The target was a transcriptional regulator of the ArsR family from the Bacteroidota/Chlorobiota group, or possibly one domain of it. Its binding site spanned a helical surface and neighbouring strands and loops, where arginines and lysines lay among aromatic and polar side chains. The binder was a 92-residue minibinder.

Target sequence: MNSDVCDISIIHQDQVDRVAKAMASGPSASAMADFLKALADPTRLKVIQALHHAELCVCDLASLVGISVSGLSHQLRYLRNKNIVKFRKEGKLAYYSLTDEHISQLLDLVSEHISEI

Starting binder sequence: SLENLSPAARAILEEFERRALELEAQGASPAEIHRVAHEAALRYAAENGLDEKEARDWIAIVLGSPDEPFSVADTIKNFEELIEVLDEDAQQ

Modelled complex:
Amino acid sequence: MNSDVCDISIIHQDQVDRVAKAMASGPSASAMADFLKALADPTRLKVIQALHHAELCVCDLASLVGISVSGLSHQLRYLRNKNIVKFRKEGKLAYYSLTDEHISQLLDLVSEHISEI
Amino acid sequence: SLENLSPAARAILEEFERRALELEAQGASPAEIHRVAHEAALRYAAENGLDEKEARDWIAIVLGSPDEPFSVADTIKNFEELIEVLDEDAQQ
């Protein structure tokens, strides 16, 4: 008998069905994992952290993050397509900010968790 | 927003979306459709008298290079955002 393995004959189907139904009401695990992959990069995190503090034009953001404008623009397109950042036009400049407060709150929670370890 | 677009901008958005979906149904790759978006944006800018360098700069920011792969859905979304930016310049 392997005590580390769940014996399929003792599945509590009522509870499994209830939980499965609850899980189906939200976004898929695949969709959530895809979103989290966008955050799981040090360069992209630096970009998001900078935008957490201020709306910034592309040139200033590239300087803060320490990468080329070309490299930053690629990162910003990726983040924009994931609905993490947005931009507005002011004259000839693109100013970037976080799409909503949820991204900022997520960063605060991650930072708090890491600091408490 | 789409409600504030000029008739020319609204027409190109509707035309591009229709064309992109037709091409997808015919088996065109996302890369081919992305390049069509680039061509459409350049044509729109030229037809509306926009400065070519400024238009190309915005195209690079919003769509990236013609060879970057995006899903068809992302290309349509990015094209909409680009036309909104270019239309703002065309209306000034």
């Amino acid at each position: 008998m392997n005590s580390d393995v769940c014996d399929i004959s003792i599945i509590h189907q009522d509870q499994v069905d209830r939980v499965a139904k609850a899980m189906a009401s939200g976004p898929s695990a695949s969709a959530m994992a895809d979103f989290l992959k966008a955050l799981a990069d040090p360069t992209r995190l630096k970009v998001i952290q900078a935008l957490h503090h201020a709306e910034l034009c592309v040139c200033d953001l590239a300087s803060l993050v320490g990468i080329s404008v070309s490299g930053l623009s690629h990162q910003l397109r990726y983040l924009r397509n994931k609905n993490i950042v947005k931009f507005r036009k002011e004259g000839k400049l693109a100013y970037y900010s976080l799409t909503d407060e949820h991204i900022s709150q997520l960063l605060d929670l991650v930072s708090e968790h890491i600091s408490e370890i | 927003s789409l409600e504030n677009l000029s008739p020319a901008a609204r027409a190109i958005l509707e035309e591009f979306e229709r064309r992109a979906l037709e091409l997808e149904a015919q088996g065109a790759s996302p890369a081919e459709i992305h390049r069509v978006a680039h061509e459409a944006a350049l044509r729109y800018a030229a037809e509306n008298g926009l400065d070519e360098k400024e238009a190309r700069d915005w195209i690079a920011i919003v769509l990236g290079s013609p060879d970057e792969p995006f899903s068809v859905a992302d290309t349509i979304k990015n094209f909409e955002e680009l036309i909104e930016v270019l239309d703002e310049d065309a209306q000034q």

All structures and outcomes here were computed predictions, not measurements, and real binding may differ. In the starting complex, binder helices 3 and 4 and the loop between them met the target's helical R77, R80 and N81 and its stretch from F87 to A94. Each round was compared with the parent sequence, meaning the best design up to that point.

The first round introduced V62A/K77N/E88V/D89S. Binder V62 in helix 3 had rested on target F87, and both it and binder K77 had hydrogen-bonded to target R80. In helix 4, E88 had grazed target K89, while D89 formed a salt bridge with it. Predicted binding after these mutations was far weaker, and they were dropped. No reliable pose emerged, so the loss of packing and charge pairing was only a possible explanation.

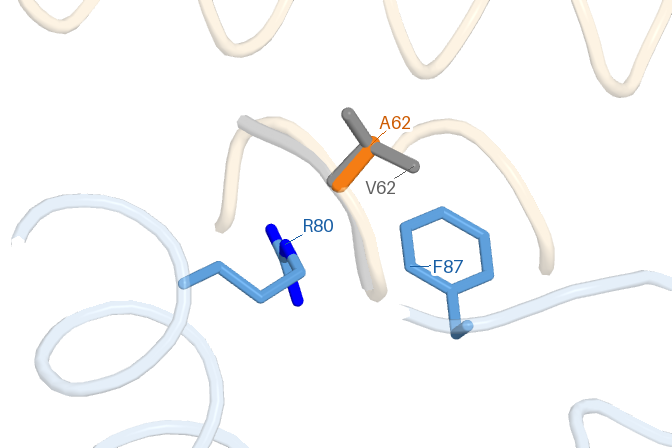
V62A beside target R80 and F87, with the old side chain gray, the new one orange and target residues blue. In every panel, a dashed line is a polar contact in that particular model; the discussion ignores those that don't recur across predictions.

Round two tested A60L/A73G/N78D/E81M. The backbone of binder A60 had bonded to target R77, and loop residue A73 had no steady partner. In helix 4, N78 had hydrogen-bonded to target N81 and E81 had paired with target R80. For this set, modelled binding to the target was higher, and it became the parent sequence. Binder D78 kept the bond to N81 and added salt bridges to target R77 and R80. M81 lay against target R80 and F87, L60 met target S70, and G73 remained free. Moving the negative charge probably let one carboxylate serve two arginines while methionine supplied packing, although no mutation was tested separately.

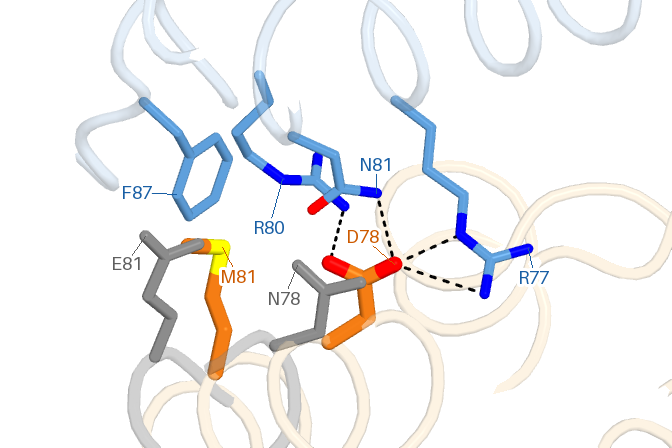
N78D and E81M with target R77, R80, N81 and F87.

Next came W58Y/G64N. In helix 3, W58 had nestled among target F87, K89, K92, L93 and A94, while loop residue G64 had only brushed target R77. Per the model, the pair probably impaired recognition of the target, and it was discarded. Y58 packed against target K89 alone and bonded to the backbone of K92, while N64 reached target S70, S73 and R77. The added polar contacts apparently did not replace the broad surface of the tryptophan ring, though losing glycine's flexibility may also have mattered.

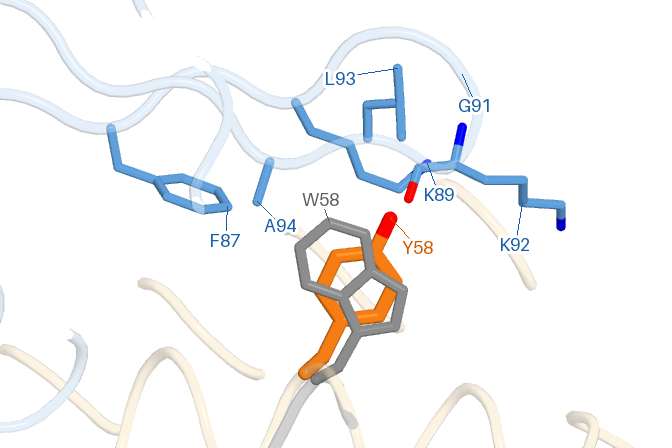
W58Y with target F87, K89, G91, K92, L93 and A94.

F70M/M81Q altered a loop phenylalanine that had touched target H74, R77 and Y78, and the helix 4 methionine on target R80 and F87. With these mutations, the modelled complex seemed about as tightly bound, and the parent sequence stayed. M70 still met target R77 and Y78, and Q81 hydrogen-bonded to target R80. Methionine plausibly preserved enough hydrophobic contact in the loop, while glutamine traded packing for a polar bond.

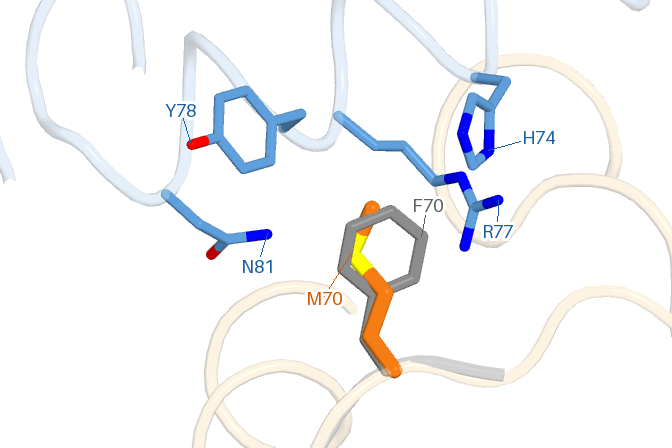
F70M with target H74, R77, Y78 and N81.

D78Y replaced the helix 4 aspartate that had bridged target R77 and R80 and bonded to N81. Binding after this mutation was predicted to be weaker, so aspartate was retained. The tyrosine leaned on target R80 and still bonded to N81, but both salt bridges from this position vanished. This suggested that charge was worth more here than aromatic bulk.

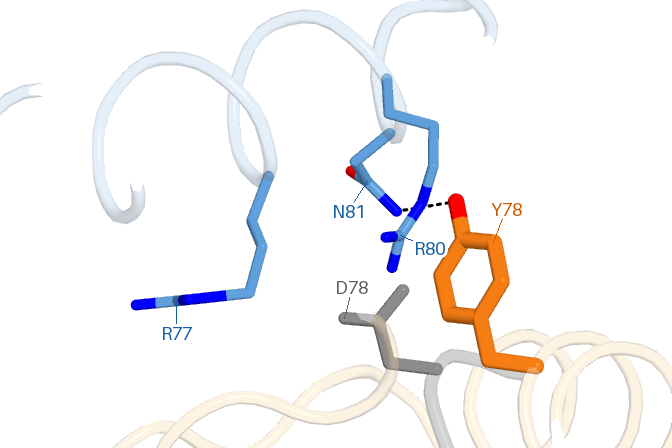
D78Y with target R77, R80 and N81.

Round six combined L60E/L63M/F70Q/E88F. In helix 3, L60 had touched target S70 and the L63 backbone had bonded to target R77. Binder F70 had lain against target H74, R77 and Y78, and E88 had paired with target K89. For this combination, computed binding was much lower, and it was rejected. E60, M63 and Q70 made only glancing contacts, and F88 had no lasting partner. Making two hydrophobic contact residues polar probably loosened the grip on the target helix, but the individual effects could not be separated.

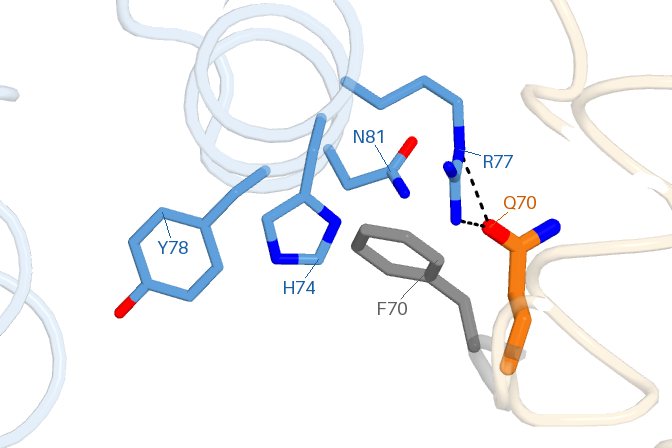
F70Q with target H74, R77, Y78 and N81.

A40M enlarged a helix 2 residue that had no stable contact with the target. Per the model, it probably left recognition intact, and the parent sequence was unchanged. The methionine did not engage the target either, which likely explained the lack of effect.

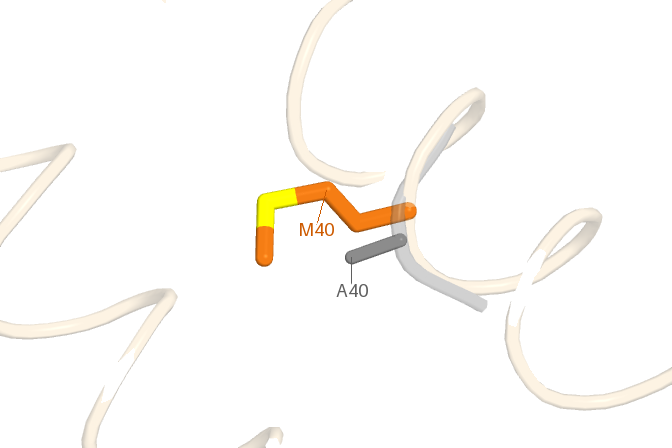
A40M, with no target residue near enough to be drawn.

E54L changed a helix 3 glutamate that had both packed against target K92 and formed a salt bridge with it. With leucine, the predicted complex seemed roughly as tight, and the mutation was not adopted. L54 still lay against the lysine, suggesting that this particular charge pair added little beyond the packing.

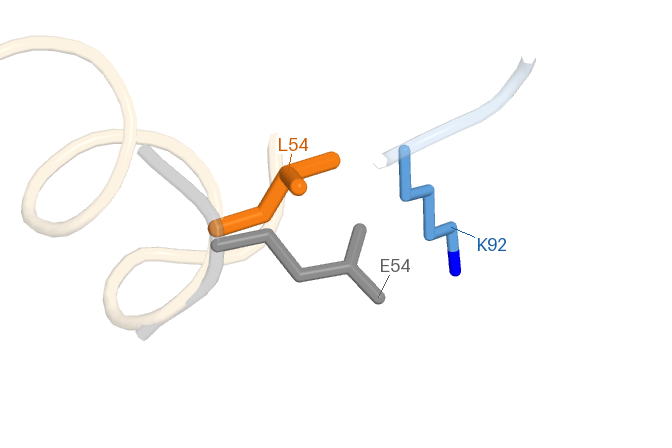
E54L beside target K92.

Round nine made L63E/E68V/T75E/D78Q. The L63 backbone and loop residue T75 had bonded to target R77, loop residue E68 to target H74, and D78 to target R77, R80 and N81. Expected binding after these mutations was weaker, and none was kept. E63 and E75 each formed a salt bridge with target R77, V68 kept only packing against H74, and Q78 hydrogen-bonded to target R80 and N81. Acids placed elsewhere apparently did not make up for the aspartate between the arginines, although the lost bond to H74 may have contributed.

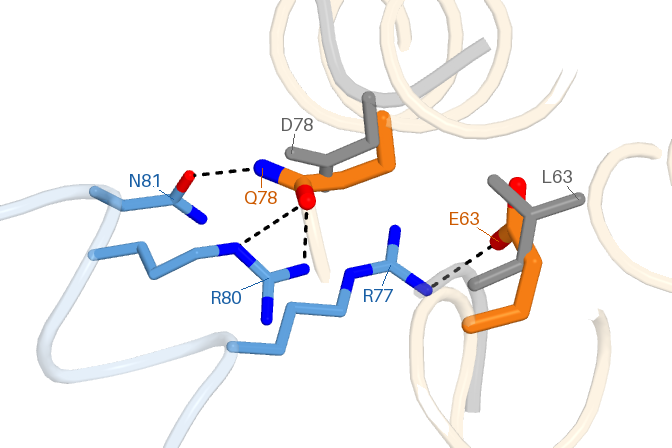
D78Q and L63E with target R77, R80 and N81.

D78K reversed the charge of the binder residue facing target R77, R80 and N81. For this mutation, predicted binding to the target was far lower, and the parent sequence stood. The binder adopted a different pose in which the lysine had no steady contact. Repulsion from the two arginines, on top of the lost salt bridges, was the likely cause.

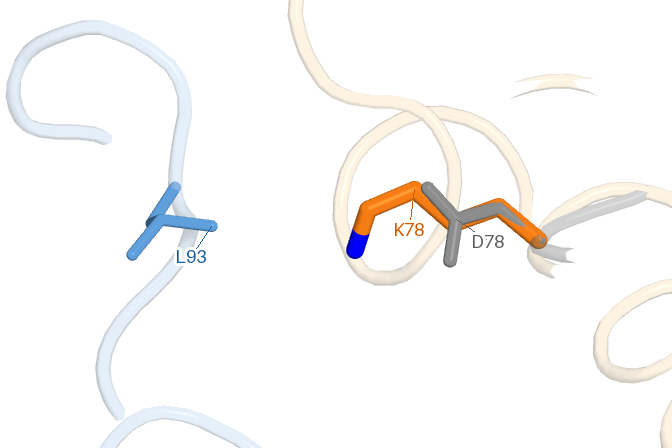
D78K with target L93, the old binder superimposed on the new pose.

V85I lengthened a helix 4 side chain that had sat against target F87 and K89. According to the model, recognition was probably unaffected, and valine was retained. Isoleucine met the same two residues, although binder W58 lost touch with target L93. Either branched hydrophobic side chain therefore appeared to suit this position.

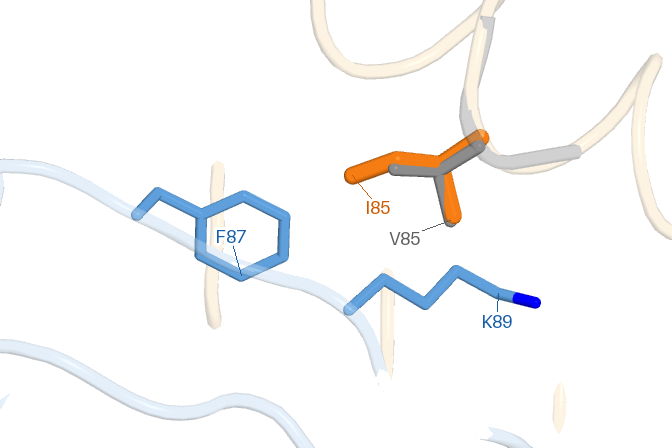
V85I with target F87 and K89.

Round twelve introduced H34F/V62A/F70W/T75I. H34 in helix 2 had skimmed target R77, and the V62 backbone had bonded to target R80. In the loop, F70 had contacted target H74, R77 and Y78, and T75 had bonded to R77. With this set, the modelled complex seemed more loosely bound, and it was set aside. A62 kept its backbone bond, but F34 and I75 had no steady partners and W70 packed only against target Y78. The larger ring may have fitted less well, and isoleucine lacked threonine's hydrogen-bonding hydroxyl.

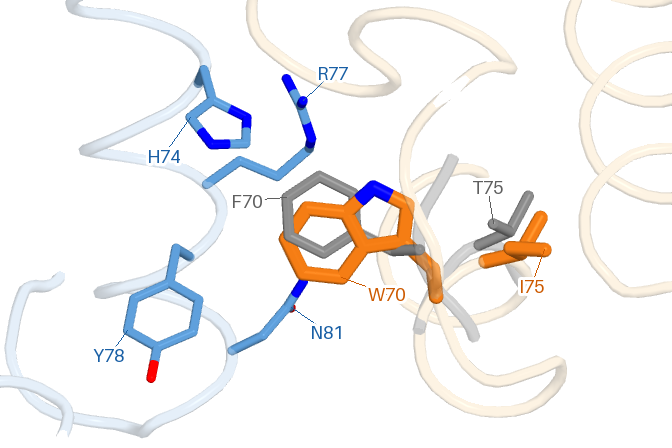
F70W and T75I with target H74, R77, Y78 and N81.

D78G removed the side chain that had engaged target R77, R80 and N81. Binding afterwards was computed to be weaker, and aspartate again stayed. Glycine made no lasting contact, and binder T75 also lost its bond to target R77. Since glycine added no bulk, the result pointed to the missing carboxylate interactions, perhaps compounded by a less stable helix 4.

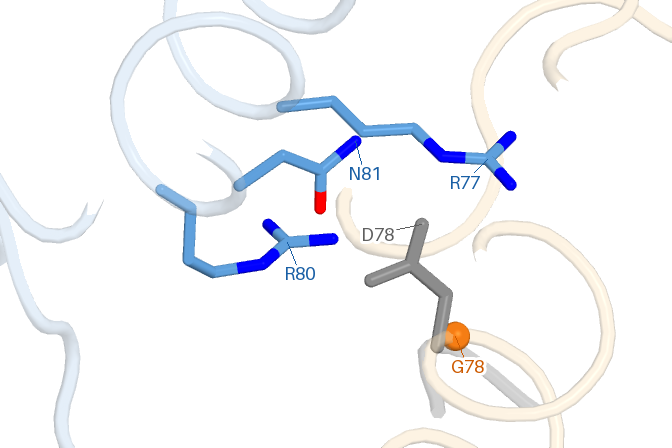
D78G with target R77, R80 and N81.

H38Q/A40M changed two helix 2 residues, neither of which had steadily touched the target. For this pair, predicted binding was higher, and it became the parent sequence. Neither new side chain engaged the target, and binder W58 lost its contact with target L93, so the contacts did not explain the gain. Because A40M alone had made little difference, H38Q or the combination was presumably responsible.

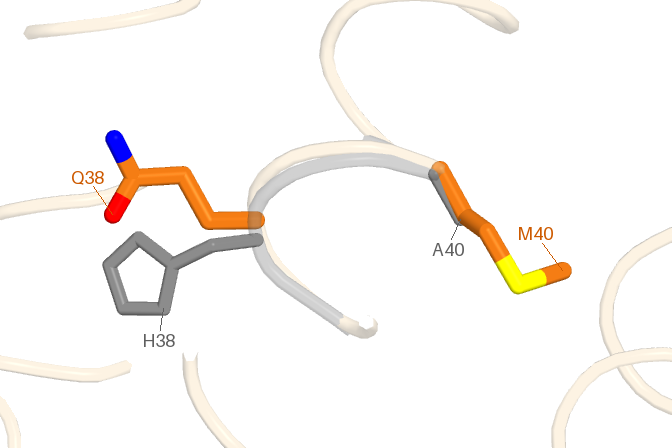
H38Q and A40M, with no target residue near enough to be drawn.

D74P replaced a loop aspartate that had rested against target N81. Per the model, it probably enhanced recognition of the target, and it was carried forward. The proline lay against target R77. Binder L60 now reached target V69, and backbone hydrogen bonds joined binder I61 to target S73 and binder S65 to target S70. Meanwhile, binder F70 and T75 let go of R77, and E54 stopped packing against target K92. Proline restricts the backbone, and it may have favored a loop shape that seated the binder better along the target helix.

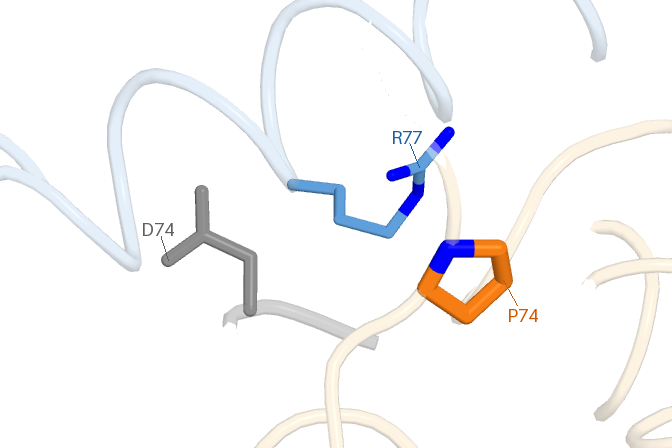
D74P with target R77, the old binder superimposed on the new pose.

V62L enlarged the helix 3 residue whose backbone had bonded to target R80. With leucine, the computed complex seemed about as tightly bound, and the parent sequence was kept. L62 preserved that bond and added packing against target F87, while binder L63 gained a backbone bond to target H74. Why these additions brought no clear benefit was not evident from the contacts.

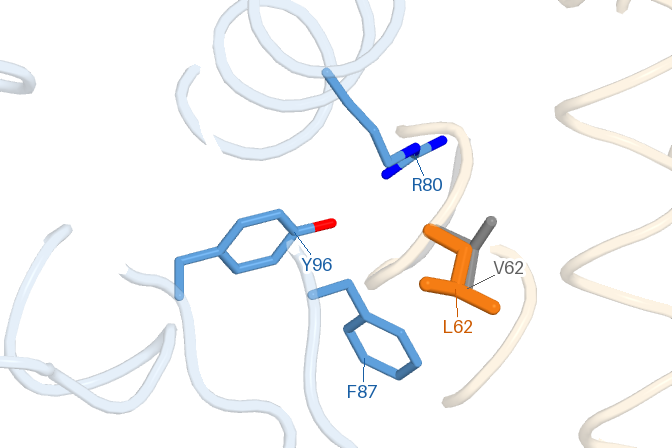
V62L with target R80, F87 and Y96.

Round seventeen tested L60N/G64A/T75K/D78N. Binder L60 had packed against target V69 and S70 and made a backbone bond to S73. G64 had lightly touched target S70, S73 and H74, and T75 had grazed target N81. D78 had lain against target R77, paired with R80 and bonded to N81. Predicted binding after these mutations was much weaker, and they were discarded. The pose shifted, leaving N60 with a backbone bond to target R77, A64 just brushing that arginine, K75 without a partner and N78 hydrogen-bonded to target R80. The backbone bonds from binder I61 to target S73 and from S65 to target S70 were lost. Removing both hydrophobic packing and a negative charge, while adding lysine near a basic surface, probably unseated the binder.

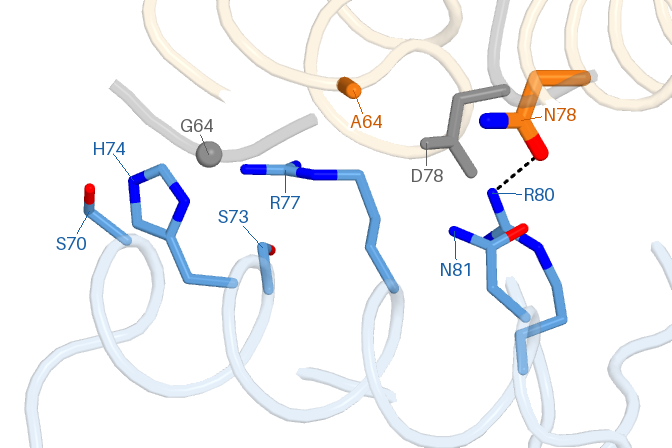
D78N and G64A with target S70, S73, H74, R77, R80 and N81.

E88Q neutralized a helix 4 glutamate that had formed a salt bridge with target K89. In the model, it probably left recognition intact, and it was not adopted. The glutamine scarcely reached the lysine, but neighbouring binder D89 may have provided sufficient charge pairing.

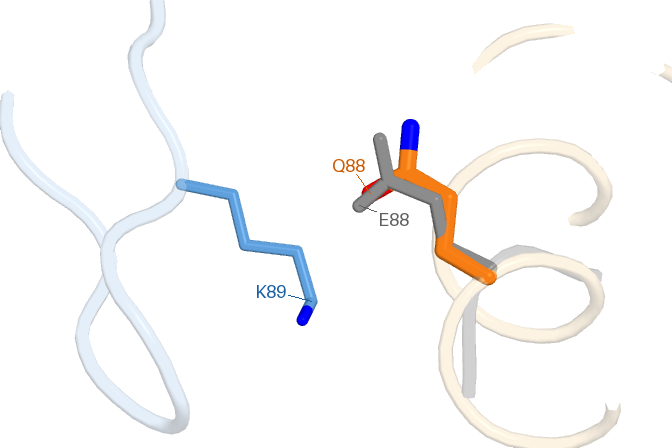
E88Q beside target K89.

The best design overall was the parent sequence established in round fifteen. It carried H38Q/A40M/A60L/A73G/D74P/N78D/E81M and was predicted to bind far better than the starting design, with a confidently modelled interface.

Final binder sequence: SLENLSPAARAILEEFERRALELEAQGASPAEIHRVAQEMALRYAAENGLDEKEARDWILIVLGSPDEPFSVGPTIKDFEMLIEVLDEDAQQ

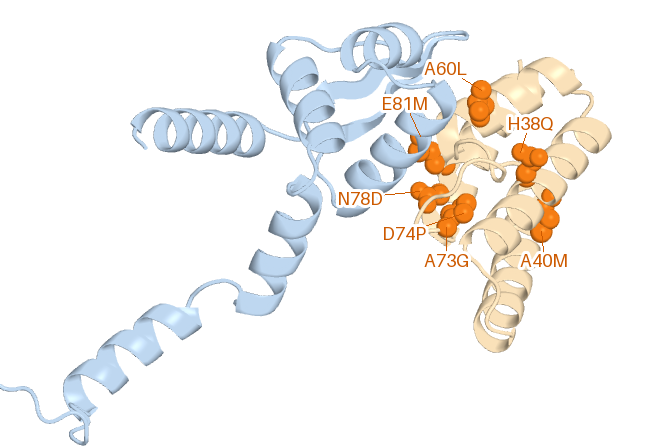
The whole final complex, with the target pale blue, the binder pale orange and side chains that differ from the start shown as orange spheres.

The predictions most clearly favored aspartate at binder position 78, facing target R77, R80 and N81. Tyrosine and glycine each lowered predicted binding there, and lysine lowered it greatly. Proline at binder position 74 was also favored in its own right, accompanied by backbone hydrogen bonds along the target helix. Q38 with M40 helped without any steady target contact.

Around that charged centre, the predictions favored hydrophobic packing, although this evidence came mostly from combined mutations. Binder W58 covered target F87, K89, K92 and A94, and valine or isoleucine at 85 met target F87 and K89. Binder L60 rested on target V69 and S70, and phenylalanine or methionine at 70 met target Y78. Position 81 accepted methionine or glutamine beside target R80, and the salt bridges from binder E54 and E88 were individually dispensable. The predictions disfavored combinations that shrank W58, made positions 60 or 70 polar or put tryptophan at 70, and above all a positive charge at binder position 78, opposite the target's two arginines.